The target was 1,4-dihydroxy-2-naphthoyl-CoA hydrolase, a thioesterase from Planctomycetia. The site spanned several β-strands, nearby loops and a helical patch bearing phenylalanines.

Target sequence: MNKPDVFSVQRRVEFCETDAAGIVHFAAFFPWMESAEHALLRSLGISVLPRHRDDTKPLTWPRVSAQCDYLSAARFEDELTVDVSVRNIGRSSVTYRFTFRCGDRMLARGQVVSVCCELADHGKLTKAPIPDSIRDALSRFLDAPESPQDSPDQPSV

Starting 64-residue minibinder: DEDEKPLFTVEYPPVYKSGGPKPAEPKITFADQATNKLEPISEEEIDERLKEYNEYIEKQLKQQ

This is the structural model for those sequences.
């Protein structure tokens, strides 16, 4: 099983996300990445904020890094495909990768690092190891550049 | 065009620097000034950012 799954969501650019020329503000991509990350987690049954049910250990996923590279403009009414994959799973951290496309045209590439933490009283965060069930679920989307036997001329690192 | 050089890169600092719900000021890097490829941050950097967050939270609690 050498190919990771890719999670995709669709979204349409709304007017409030654009400037007077109809071009999307770069800042809009960051809430879009957050929404896509949460959609992936929701599809896996992983809650980013636990709802009160049983004896549920409250885990939260603060983002400690968010970056986005911009290649071409998105415009009002564009239908974007947001692809989400996992670049790396550490002991407590997950690095998500995002690709924004309009049709076949790549608009932007994003990266977010979220860290598995227990939320203590008063809002303090304690790093916690990723539970095995969550690690296993996210591993299906792991697309790390590690093996050269599959790479003709891919890595640009 | 997967390895295309971006026009620019935007990076937001960790949430703790924004004071919670307020958006942080981004860092904008244009094509010829930085790496053209997103890199993961190190475990040491993650630990530093979480430590700084908790120090920020402690300061906010003392302002009450």
């Amino acid at each position: 099983m050498n190919k990771p799954d890719v999670f995709s969501v669709q979204r349409r650019v709304e007017f409030c996300e654009t400037d007077a020329a109809g071009i999307v503000h770069f800042a809009a991509f960051f809430p879009w990445m957050e929404s896509a990350e949460h959609a992936l987690l929701r599809s896996l049954g992983i809650s980013v904020l636990p709802r009160h049910r049983d004896d549920t250990k409250p885990l939260t996923w603060p983002r400690v890094s968010a970056q986005c590279d911009y290649l071409s403009a998105a415009r009002f009414e564009d239908e974007l495909t947001v692809d989400v994959s996992v670049r790396n799973i550490g002991r407590s951290s997950v690095t998500y990768r995002f690709t924004f496309r309009c049709g076949d045209r790549m608009l932007a590439r994003g990266q977010v690092v979220s860290v598995c933490c227990e939320l203590a009283d008063h809002g303090k965060l304690t790093k916690a190891p990723i539970p095995d069930s969550i690690r296993d679920a996210l591993s299906r989307f792991l697309d790390a550049p590690e093996s050269p036997q599959d790479s003709p001329d891919q890595p640009s690192v | 065009d997967e390895d295309e050089k971006p026009l620019f890169t935007v990076e937001y600092p960790p949430v703790y620097k924004s004071g919670g719900p307020k958006p942080a000021e981004p860092k904008i890097t244009f094509a010829d000034q930085a790496t053209n490829k997103l890199e993961p941050i190190s475990e040491e950097e993650i630990d530093e950012r979480l430590k700084e967050y908790n120090e920020y939270i402690e300061k906010q609690l003392k302002q009450q």

The binder's first strand paired with the target's backbone at Ala66, Cys68 and Tyr70, placing side chains against target Phe26 and Phe30. A binder loop crossed target Gln67 and Gln111, and the binder's helix lay along the target from Val115 to Lys127.

All structures were computed models, and all binding outcomes were predictions drawn from them, not measurements. Each design mutated the reference, meaning the best binder so far, initially the starting sequence.

## Design 1

Leu7Pro + Phe8Tyr + Glu11Arg + Ile46Val gave a far poorer predicted binder and was dropped. In the reference, binder Leu7 and Phe8 made backbone hydrogen bonds to target Tyr70, while Glu11 and Ile46 touched target Gln67 and Val115, respectively. The mutant could not be placed reliably. Proline lacks a backbone NH and may have disrupted strand pairing, but its effect was not isolated.

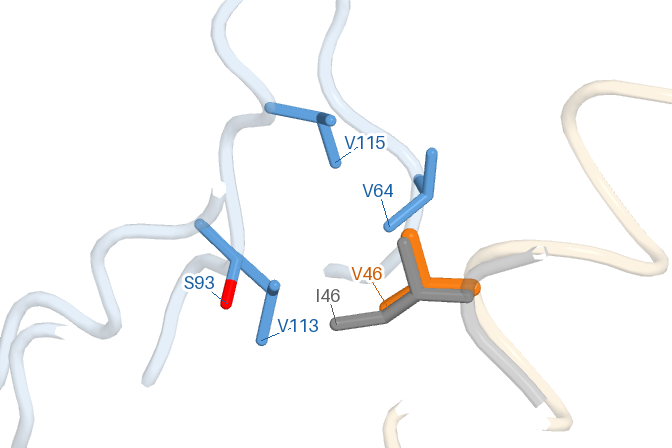
Ile46Val beside target Val64, Ser93, Val113 and Val115, with the old side chain gray, the new one orange and target residues blue. Dashes in these pictures mark polar contacts in a single prediction; the discussion ignores those that don't recur across predictions.

## Design 2

Pro6Val + Lys37Gln + Pro40Asn left predicted affinity about the same, and the reference stood. Valine rested against target Asp69 as proline had, and binder position 37 still only grazed it. Binder Asn40 had less contact with target Arg87 than proline did, at no evident net cost.

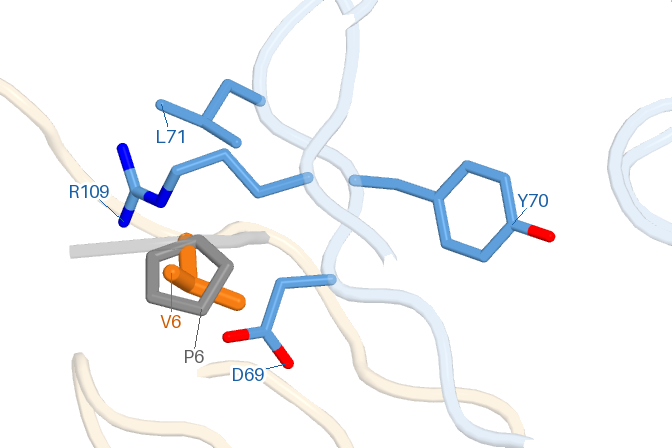
Pro6Val with target Asp69, Tyr70, Leu71 and Arg109.

## Design 3

Glu4Ile + Asn36Gly + Lys37Pro + Tyr53Phe was about as likely to bind, by the model, and was not kept. Binder Phe53 lost tyrosine's hydrogen bond to the backbone of target Gly123 but stayed against target Leu125, suggesting that the hydroxyl was dispensable. Binder Ile4 kept a backbone hydrogen bond to target Arg109 while losing contact with target Leu71.

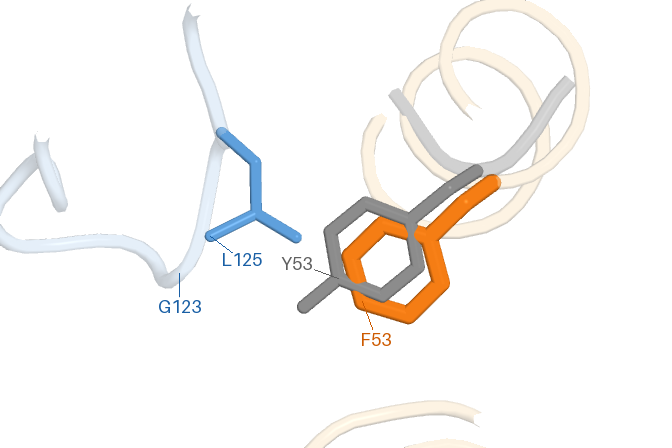
Tyr53Phe near target Gly123 and Leu125.

## Design 4

Val10Ser + Leu38His + Ile46Leu + Leu50Met was expected to reduce affinity and was discarded. Binder Val10 had nestled among target Phe26, Phe30 and Tyr70, and the other three positions had also made packing contacts. No dependable complex emerged. A small polar serine plausibly suited that aromatic patch poorly, although any of the four mutations could have contributed.

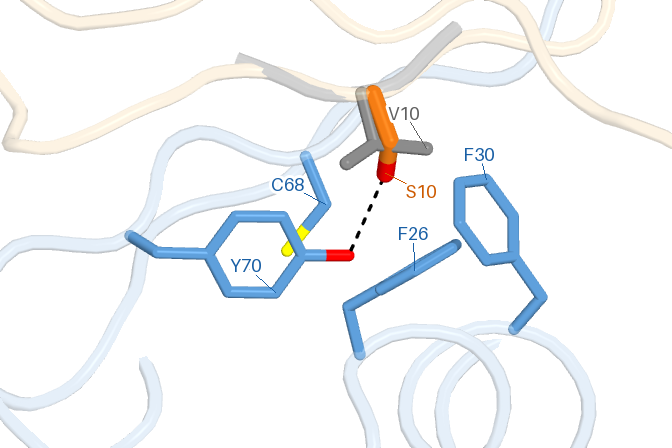
Val10Ser among target Phe26, Phe30, Cys68 and Tyr70.

## Design 5

Thr9Arg produced a better predicted binder and became the reference. Threonine had hydrogen-bonded to target Asp69 from the binder's first strand. Arginine kept the packing against that aspartate and formed a salt bridge with it, so charge complementarity probably explained the gain.

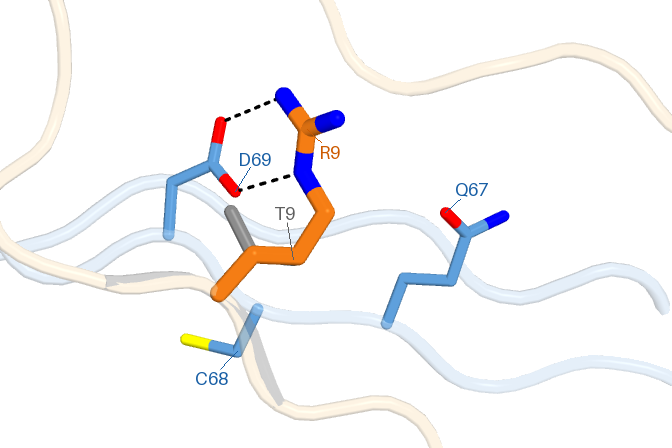
Thr9Arg alongside target Gln67, Cys68 and Asp69.

## Design 6

With Glu2Leu + Glu11Pro + Tyr12Leu + Leu50Phe, the design was far less likely to bind, by the model, and was dropped. Binder Tyr12 had touched target Phe30, and binder Leu50 had fitted against target Val64, Cys117 and Lys127. The mutant's position was too uncertain to assign contacts. A strand proline, a lost aromatic ring and crowding beneath the helix were all possible causes.

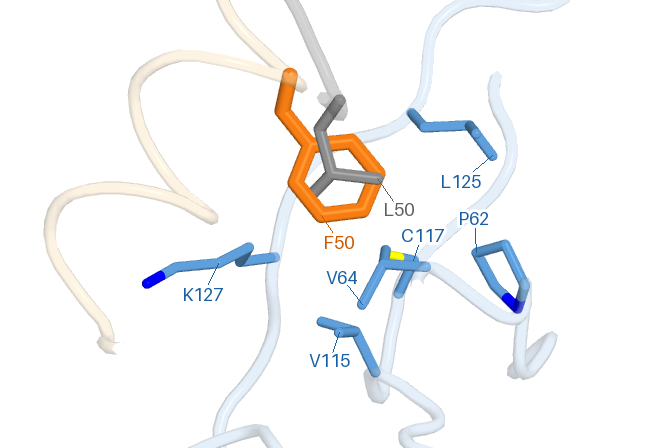
Leu50Phe with target Pro62, Val64, Val115, Cys117, Leu125 and Lys127.

## Design 7

Glu45Gln made no appreciable difference to predicted affinity, so the reference stayed. Neither side chain at this helix position touched the target consistently, which probably explained why removing the charge mattered little.

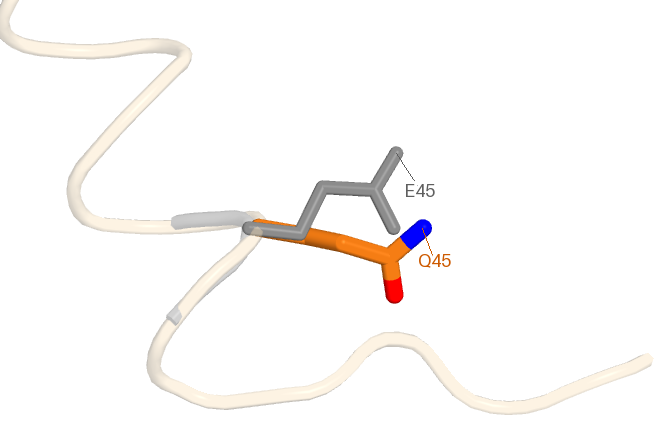
Glu45Gln, with no target residue near enough to draw.

## Design 8

Glu2Met yielded a comparable predicted binder and was not adopted. A salt bridge to target Arg97 gave way to packing against target Thr99 and a backbone hydrogen bond to target Arg109. These changes near the binder's N-terminus may have offset each other.

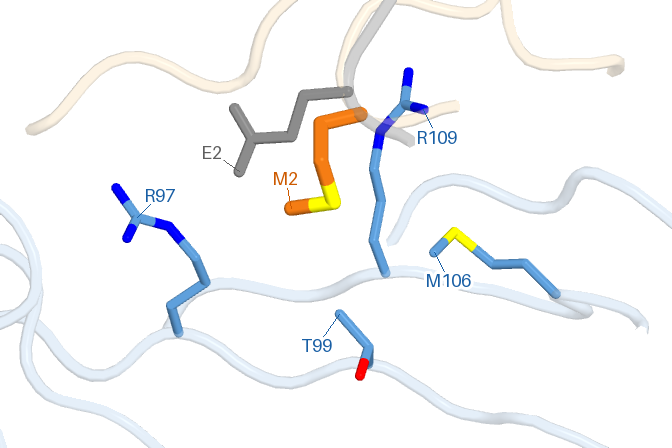
Glu2Met near target Arg97, Thr99, Met106 and Arg109.

## Design 9

Tyr16Met + Leu38Ile + Glu39Asp + Arg49Lys was a poorer predicted binder and was set aside. Binder position 16 lost contact with target Arg63, and binder Ile38 retained only target Gln67 and Gln111 from leucine's broad footprint. Binder position 39 lost its backbone hydrogen bonds to those glutamines, while lysine lacked arginine's bond to the backbone of target Val64. The cost could not be assigned to one mutation.

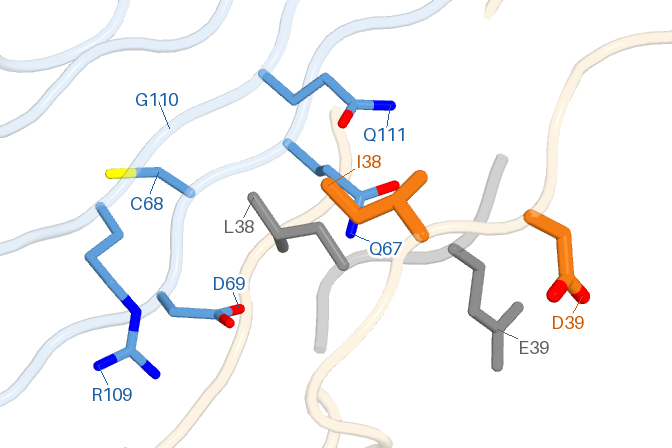
Leu38Ile + Glu39Asp beside target Gln67 to Asp69 and Arg109 to Gln111.

## Design 10

Glu43Asp was expected to leave affinity essentially unchanged and was not carried forward. The shorter side chain lost a salt bridge from the helix to target Lys127. That pairing apparently added little, perhaps because binder Asp47 also engaged the lysine.

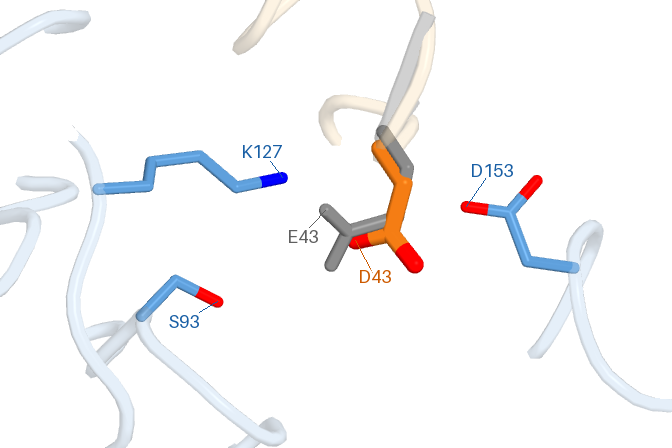
Glu43Asp with target Ser93, Lys127 and Asp153.

## Design 11

By the model, Ile57Gln was about as likely to bind as the reference, which remained in place. This helix position stopped touching target Lys124, and binder Glu58 lost its salt bridge to the same residue. The contacts did not explain why these losses were tolerated.

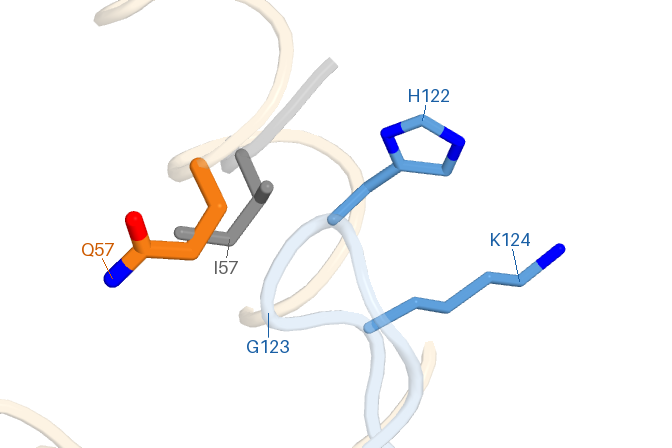
Ile57Gln near target His122, Gly123 and Lys124.

## Design 12

Pro6Trp was expected to reduce affinity and was rejected. Tryptophan reached target Leu71 as well as Asp69, but binder Glu4 and Asn36 lost backbone hydrogen bonds to target Arg109, as did binder Glu39 to target Gln67. Since valine had been tolerated here in design 2, the ring's bulk seemed a likelier cause than the removal of proline.

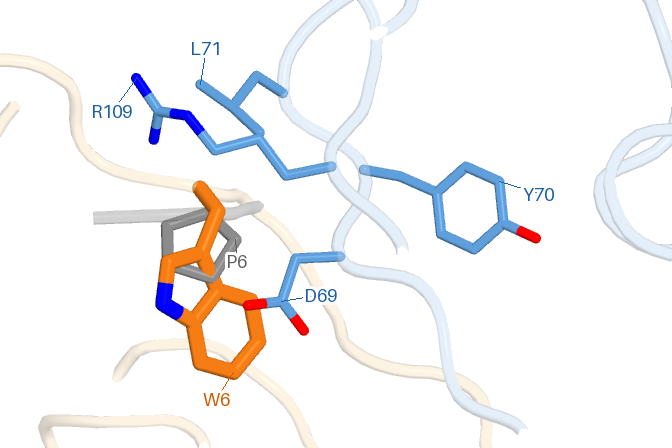
Pro6Trp beside target Asp69, Tyr70, Leu71 and Arg109.

## Design 13

Pro13Thr + Ser18Pro + Lys22Pro + Ile41Val was more likely to bind, by the model, and all four mutations joined Arg9 in the reference. Binder Pro18 met target Trp61, where serine had made no lasting contact. Binder Thr13 grazed target Val64, and binder Pro22 had no consistent partner. The smaller Val41 kept target Val113 but lost target Ser65. New nonpolar contact and a loop stiffened by prolines may have helped, though no mutation was tested alone.

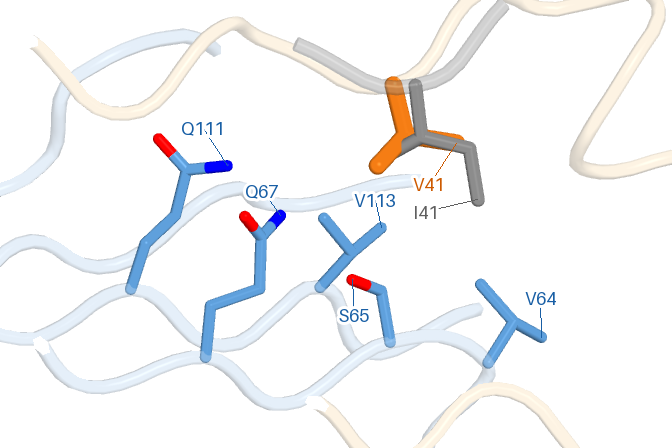
Ile41Val with target Val64, Ser65, Gln67, Gln111 and Val113.

## Design 14

Lys17Leu + Glu25Pro + Glu45Gln was expected to enhance affinity and became the reference. Binder Leu17 settled against target Pro62 and Leu125, a nonpolar surface that lysine had not engaged. Binder positions 25 and 45 still lacked stable contacts, while binder Pro22 now reached target Phe30. Glu45Gln alone had been neutral in design 7, so leucine packing, loop shaping by Pro25, or both seemed the likelier explanation.

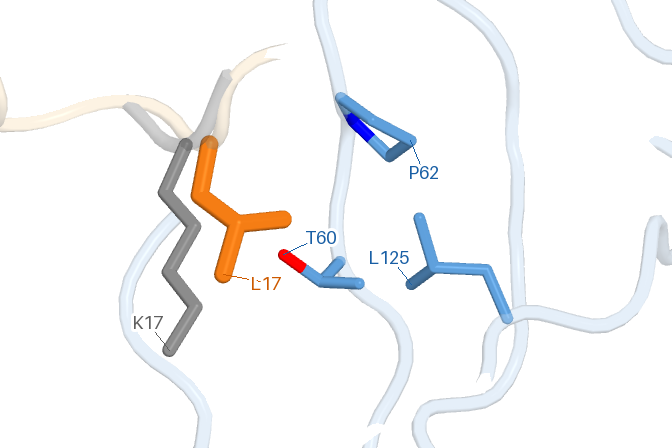
Lys17Leu near target Thr60, Pro62 and Leu125.

## Design 15

Gly19Gln + Pro22Glu + Leu38Pro + Tyr53Phe made binding less likely, by the model, and was dropped. Binder position 19 exchanged a hydrogen bond with target Glu34 for one with target Gly123, and the surrounding loop lost contacts with target Phe26, Phe30, Trp61 and Val64. Binder Pro38 retained only target Gln111. Binder Phe53 still touched target Leu125, so disruption of the two loops seemed the more plausible cause.

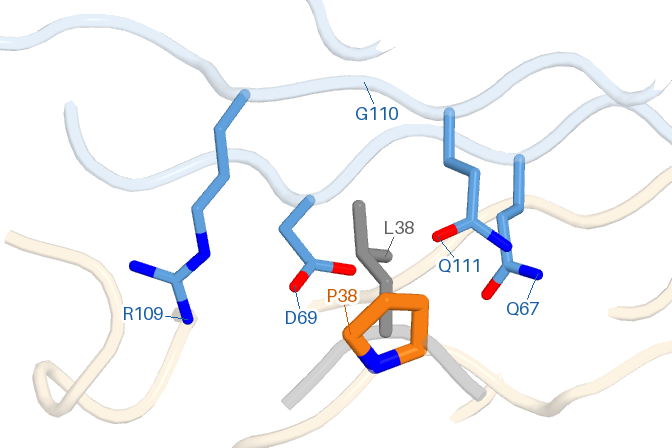
Leu38Pro beside target Gln67, Asp69 and Arg109 to Gln111.

## Design 16

Asn54Glu gave a poorer predicted binder, leaving the reference unchanged. This helix position kept its hydrogen bond to the backbone of target Leu125 but no longer lay against target Lys124. Glutamate formed no salt bridge with that lysine, and the shorter, neutral amide may simply have fitted better beside the target's backbone.

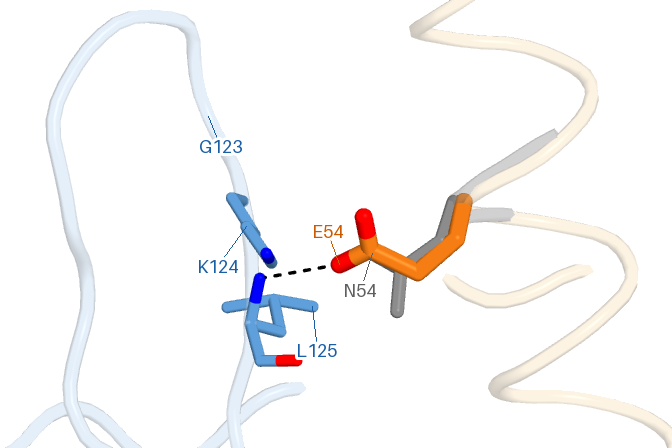
Asn54Glu with target Gly123, Lys124 and Leu125.

## Design 17

Leu38Phe + Glu39Gln + Gln45Glu + Leu61Lys left expected affinity about level and was not kept. Binder Phe38 covered leucine's patch plus target Cys68 and Arg109, perhaps offsetting the loop's lost backbone hydrogen bonds to target Arg87, Gln67 and Gln111. Binder Lys61 touched target His122 as leucine had, and binder position 45 remained free.

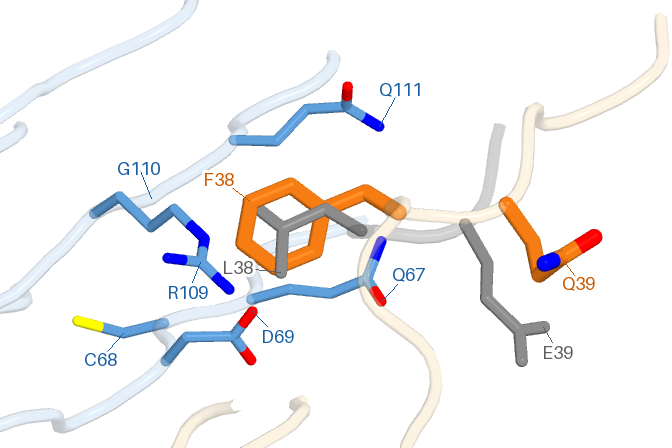
Leu38Phe + Glu39Gln near target Gln67 to Asp69 and Arg109 to Gln111.

## The overall best design

Design 14 was the best, and a far better predicted binder than the start, with a confidently modelled interface. It carried Thr9Arg + Pro13Thr + Lys17Leu + Ser18Pro + Lys22Pro + Glu25Pro + Ile41Val + Glu45Gln.

Final sequence: DEDEKPLFRVEYTPVYLPGGPPPAPPKITFADQATNKLEPVSEEQIDERLKEYNEYIEKQLKQQ

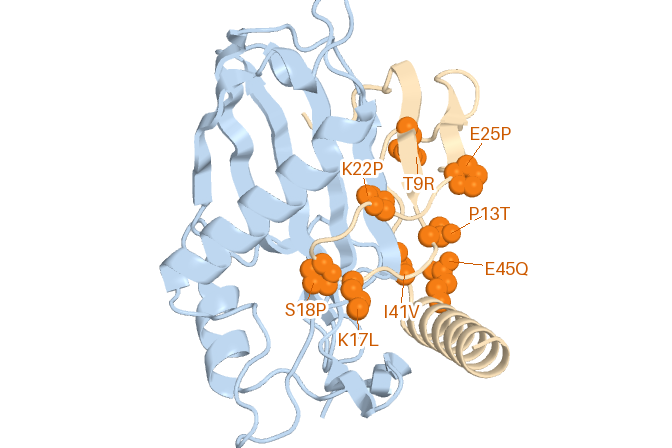
The whole final complex, with the target pale blue, the binder pale orange and side chains that differ from the start as orange spheres.

## What the predictions favored

The predictions favored a binder strand at positions 7 to 12 paired with the target's backbone. Binder Phe8, Val10 and Tyr12 supplied nonpolar surfaces for the patch formed by target Phe26, Phe30 and Tyr70. Arginine at binder position 9, opposite target Asp69, was the only gain traced to a single mutation.

In the binder's loops, the favored designs placed nonpolar Leu17, Pro18 and Pro22 against target Pro62 and Leu125, Trp61, and Phe30, respectively, and kept a broad hydrophobic side chain, leucine or phenylalanine, at position 38. The binder's helix presented nonpolar surfaces at 46, 50 and 53, with asparagine preferred over glutamate at 54. Binder positions 2, 43, 45 and 57 tolerated the single substitutions tried.

The predictions argued against tryptophan at binder position 6. Less certainly, because these mutations came in groups, they also disfavored proline in the pairing strand, serine at 10, and changes that shrank the footprint of position 38.